Biochemist: The target is [ribosomal protein bS18]-alanine N-acetyltransferase from Gammaproteobacteria.

Target sequence: MLSTRQAKVADLPTIVANEQAAYPFPWSEAMLRDSLSSQYLFWAVCSAEQQLVGHLIAQPVLDECHLLNVCLHPKVQGNGYGRALLEQWLQWSQSAGCTHLWLEVRQSNIVAERLYRSLGFQRQALRKNYYQAGPLREDGWVMSKHLDAVI

Starting minibinder: GMSEKLRKLAEEVKEELEKALSESDEDYDILTFEDDDIVMFFIYDEDNDNIARVYVNEKGVNLVVIPGYRDLFEELVKRFGAIVQILGPQPKQ

Structural biologist: Every structure and binding outcome here comes from computation rather than experiment.

Biochemist: What does the first step, P91->A in the binder, do?

Structural biologist: Predicted affinity is essentially unchanged. This loop proline rests against the target's W27 and M31. Alanine keeps those contacts and adds a backbone hydrogen bond to W27, to no evident benefit. The starting design remains the parent.

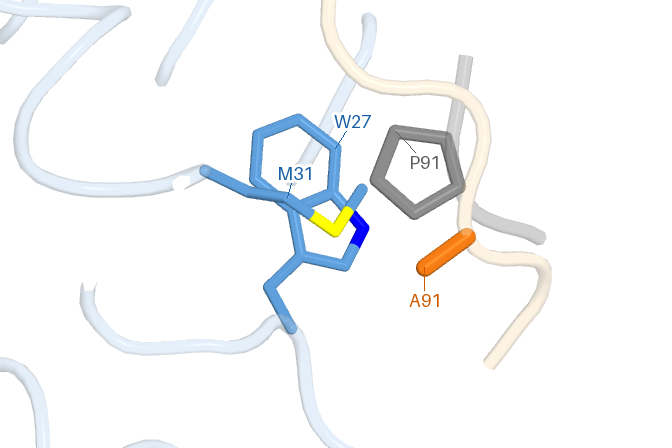
P91->A beside target W27 and M31, with the old side chain gray, the new one orange and target residues blue. Throughout, dashed lines are the polar contacts of just the one model drawn; only those that persist from model to model count as bonds in the text.

Biochemist: And P89->R, in the same loop?

Structural biologist: It comes out level, so proline stays. Proline only grazes target S35, Y40 and L68, and arginine only grazes target M31.

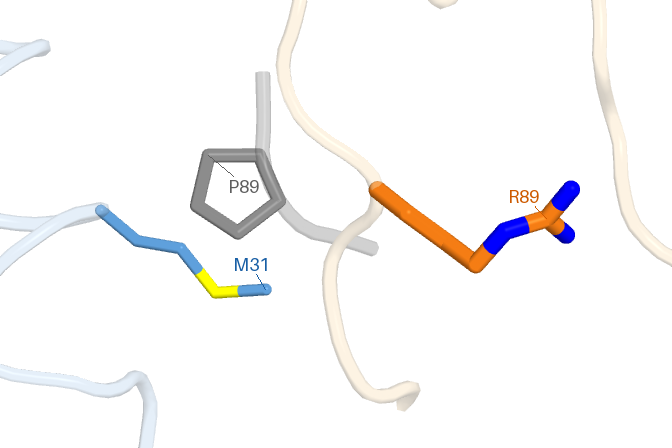
P89->R near target M31, with the old binder laid onto the new pose.

Biochemist: What about M40->R, on strand 2?

Structural biologist: Predicted affinity rises sharply, and this becomes the parent. Methionine lies against target E64 and W102, offering the glutamate no countercharge. Arginine keeps the W102 contact, forms a salt bridge with E64 and hydrogen-bonds to target H100. A long side chain with a positive tip seems to suit this mixed aromatic and acidic patch.

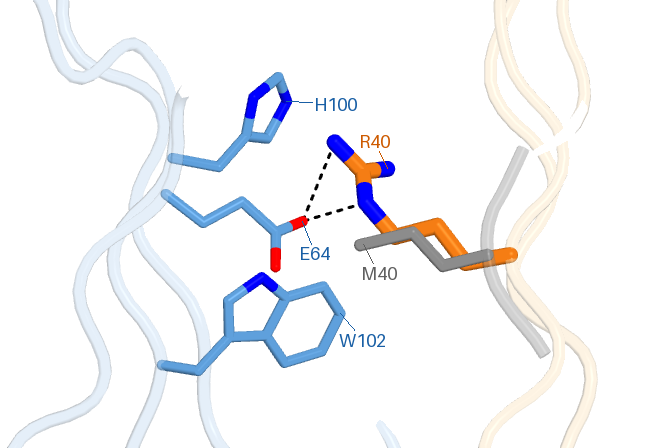
M40->R with target E64, H100 and W102.

Biochemist: How does D29->W fare on strand 1?

Structural biologist: It comes out far behind in the prediction. Aspartate makes a salt bridge with target R127, whereas tryptophan finds no steady partner. The hydrogen bond from the binder's N48 side chain to R127 also goes. Bulk apparently cannot replace the charge pairing.

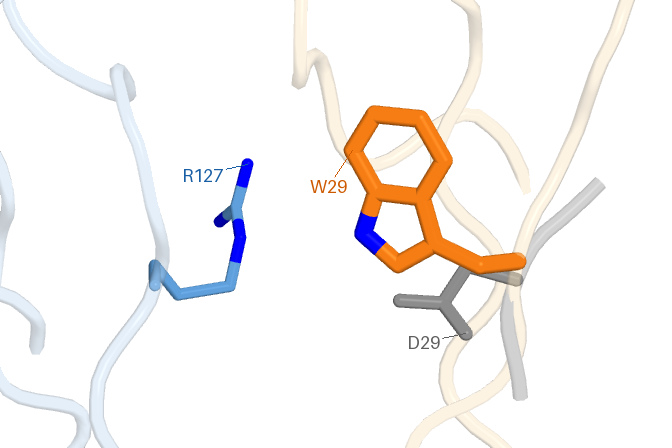
D29->W with target R127.

Biochemist: What happens with R40->S?

Structural biologist: Predicted affinity falls steeply. Serine scarcely reaches target E64, and the salt bridge disappears along with the contacts to target H100 and W102. It is probably too short to span the gap, so arginine stays.

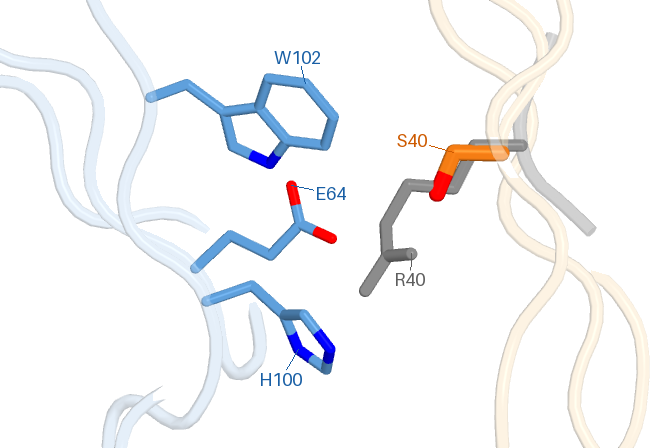
R40->S with target E64, H100 and W102.

Biochemist: And Y55->R, on strand 3?

Structural biologist: The modelled interface deteriorates badly. Tyrosine sits against target L62 and E64 and hydrogen-bonds to the latter. Arginine retains L62 but trades E64 for a salt bridge with target D63. The ring and its hydroxyl appear to be worth more than that new charge pair.

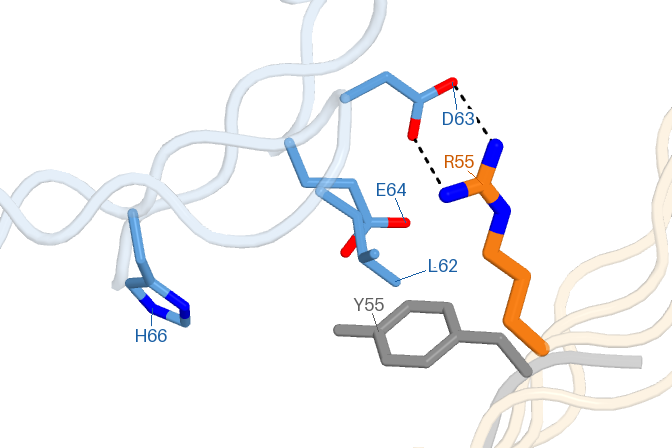
Y55->R with target L62, D63, E64 and H66.

Biochemist: What does the loop mutation G88->Q do?

Structural biologist: It is expected to hurt considerably. The backbone hydrogen bonds to target Q39 and Q59 persist, and glutamine adds contact with target Y40, so local contacts don't explain the result. Losses elsewhere may contribute: binder Y44 leaves target Y130, and binder R53 loses its hydrogen bond to Q59.

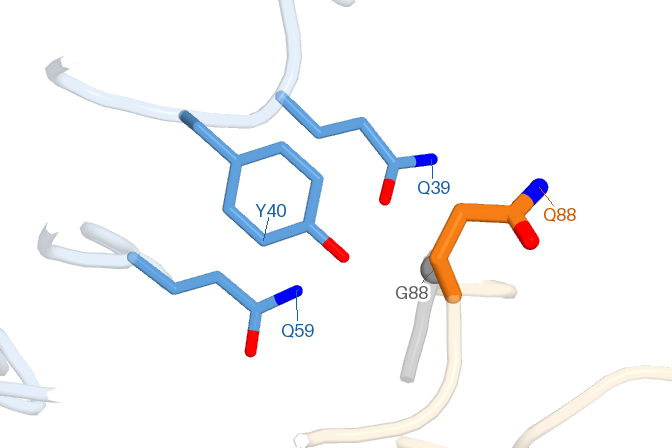
G88->Q with target Q39, Y40 and Q59.

Biochemist: How about F42->Y, on strand 2?

Structural biologist: Predicted affinity decreases greatly. Both rings lie against target H66 and W102, and tyrosine adds a hydrogen bond to target E64. Meanwhile, binder L31 loses contact with target R127, and binder Y44 with target Y130. Accommodating the hydroxyl may disturb the surrounding fit.

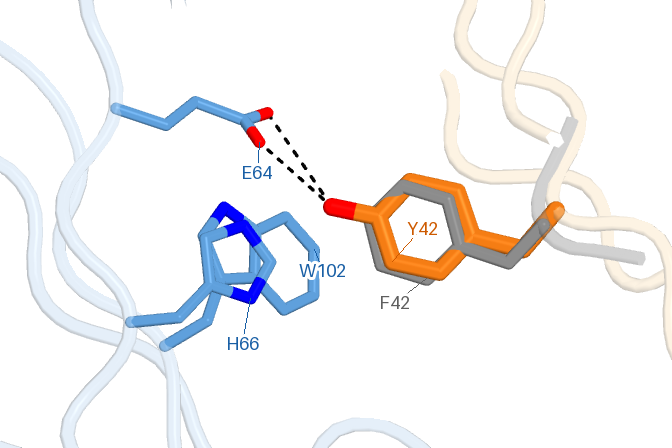
F42->Y with target E64, H66 and W102.

Biochemist: Back in the loop, what about P89->L?

Structural biologist: This step comes out far behind in the prediction. In this parent, proline's backbone hydrogen-bonds to target Y40. Leucine meets target M31 instead, and binder Y55 loses its hold on target E64. A shifted pose may be responsible, though arginine was tolerated at 89 in the earlier parent, which lacked that backbone bond.

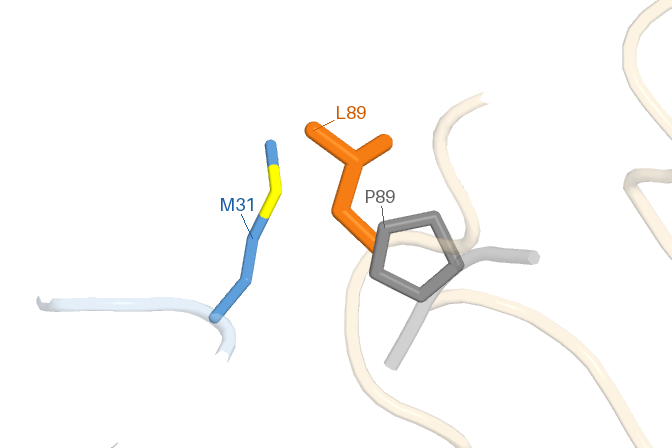
P89->L near target M31, with the old binder laid onto the new pose.

Biochemist: What comes of Y44->F, on strand 2?

Structural biologist: Predicted affinity holds steady, and the parent keeps tyrosine. Either ring nestles against target R127 and Y130, suggesting that the hydroxyl contributes little.

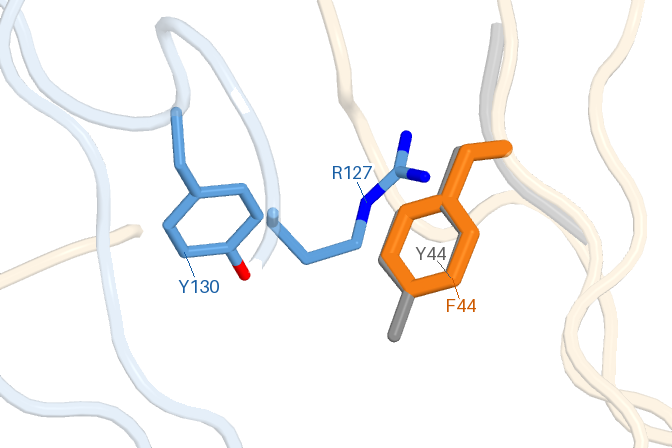
Y44->F with target R127 and Y130.

Biochemist: And F33->L, on strand 1?

Structural biologist: The prediction is about even. Phenylalanine covers target W102, Q124 and A125. Leucine keeps only W102, while binder L31 picks up A125. A smaller hydrophobic group seems sufficient, but the mutation isn't carried forward.

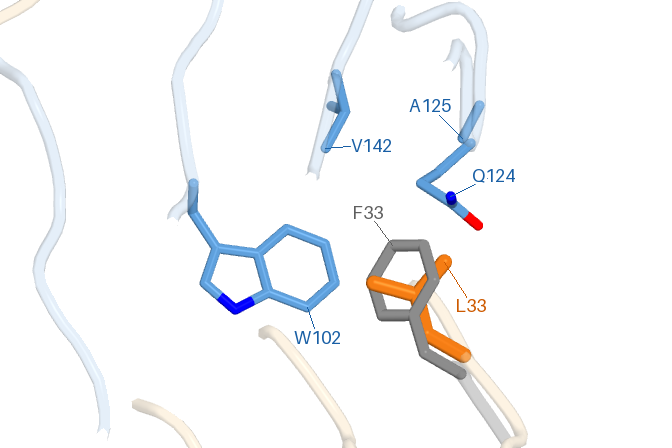
F33->L with target W102, Q124, A125 and V142.

Biochemist: What does L31->D do on that strand?

Structural biologist: The modelled interface improves, making this the new parent. Leucine simply leans on target R127, while aspartate preserves the contact and adds a salt bridge. Together with binder D29, it gives that arginine an acidic surface to face, which likely explains the gain. Binder K92 also acquires a hydrogen bond to the backbone of target Y130, though it approaches the like charge of target R137.

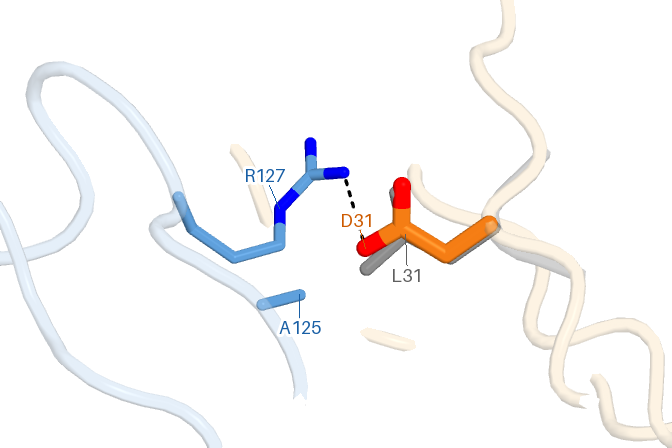
L31->D with target A125 and R127.

Biochemist: How does R53->I fare on strand 3?

Structural biologist: There is no real change in predicted affinity, so arginine remains. In this parent it only skims target Q59, V61 and H66, and isoleucine just brushes H66. There seems to be little to lose.

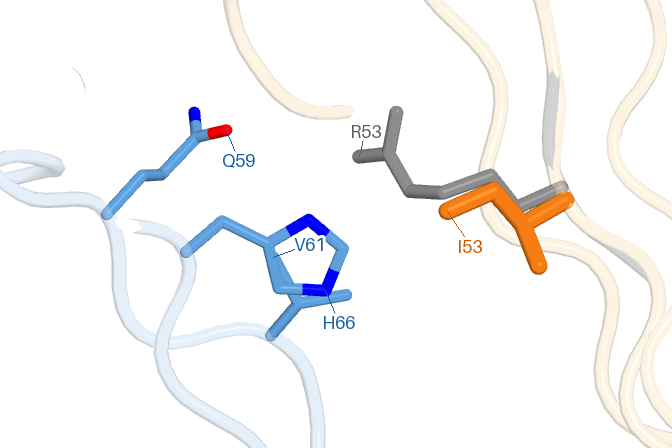
R53->I with target Q59, V61 and H66.

Biochemist: And Q90->M, in the loop?

Structural biologist: It ties with the parent in the prediction and is set aside. Methionine gives up glutamine's hydrogen bonds to target Q59 and H66 but still fits against target H66 and L68. Those bonds may bring little net benefit, since polar groups must shed water to form them.

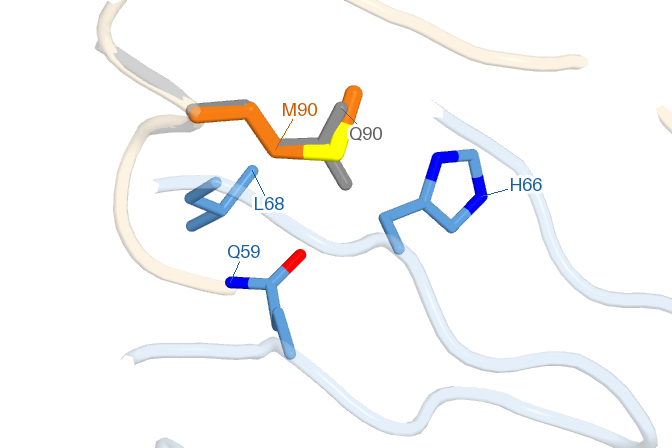
Q90->M with target Q59, H66 and L68.

Biochemist: What about R40->N?

Structural biologist: Predicted affinity falls a long way. Asparagine hydrogen-bonds to target E64 and touches target W102, but loses the salt bridge and the contacts with target H100. As with serine, polarity alone seems a poor substitute for arginine's reach and charge.

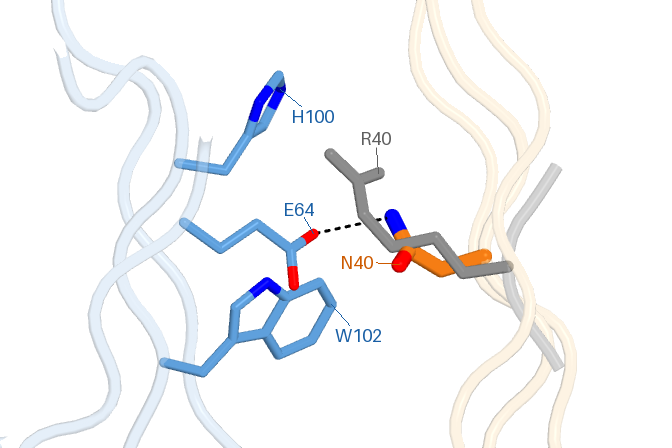
R40->N with target E64, H100 and W102.

Biochemist: What happens with Y44->W?

Structural biologist: The mutation is expected to hurt. Tryptophan keeps target R127 and Y130 and also reaches target V142. However, binder N48 loses its hydrogen bond to the backbone of target N129, and binder Q90 parts from target H66. The larger ring may nudge the binder out of position.

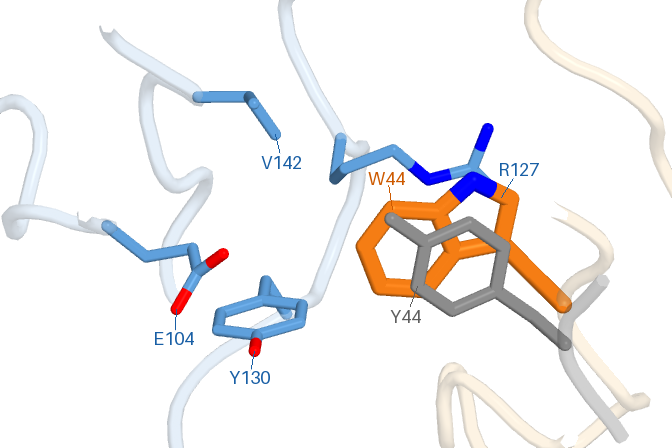
Y44->W with target E104, R127, Y130 and V142.

Biochemist: And P91->W?

Structural biologist: Predicted affinity stays about where it is, so proline is retained. Tryptophan keeps target W27 and M31 and extends to target D34 and Y40. The contacts don't reveal why the added surface brings no gain.

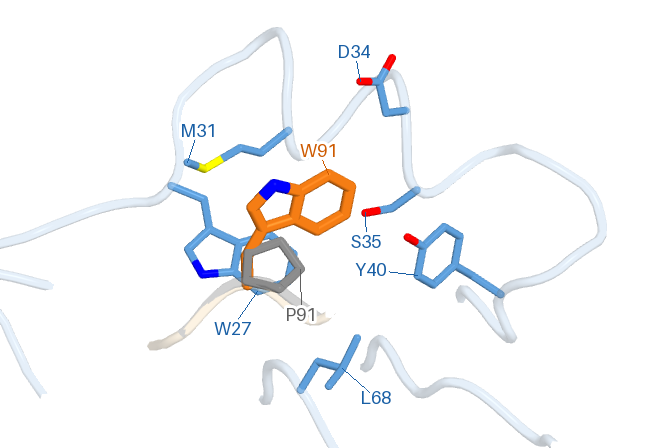
P91->W with target W27, M31, D34, S35, Y40 and L68.

Biochemist: Which design is best overall?

Structural biologist: The one carrying L31->D/M40->R, which comes out far ahead of the start in the prediction and has a confidently modelled interface.

Final sequence: GMSEKLRKLAEEVKEELEKALSESDEDYDIDTFEDDDIVRFFIYDEDNDNIARVYVNEKGVNLVVIPGYRDLFEELVKRFGAIVQILGPQPKQ

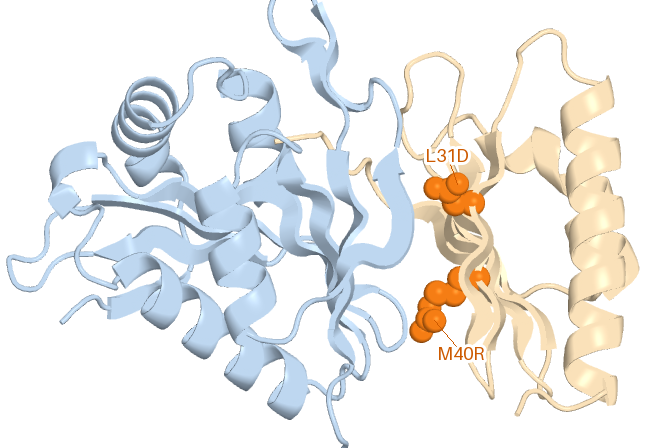
The final complex, with the target pale blue, the binder pale orange and the side chains of L31->D/M40->R as orange spheres.

Biochemist: So what does this target want from a binder?

Structural biologist: The predictions favor well-placed complementary charges on the binder's strands: arginine at 40, reaching target E64, H100 and W102, and aspartates at 29 and 31, facing target R127. Around these, they favor phenylalanine at 42 against target H66 and W102, tyrosine at 55 against target L62 and E64, and tyrosine or phenylalanine at 44 against target R127 and Y130. In the loop, they favor keeping binder G88 and P89, whose backbones bond to target Q39, Q59 and Y40.

Binder positions 33, 53, 90 and 91 tolerate the replacements tried. The models argue against short neutral residues at 40, tryptophan at 29 or 44, tyrosine at 42, arginine at 55, glutamine at 88 and leucine at 89. Several of those create a new contact yet lower predicted affinity, so the predictions favor adding interactions that leave the existing ones largely intact.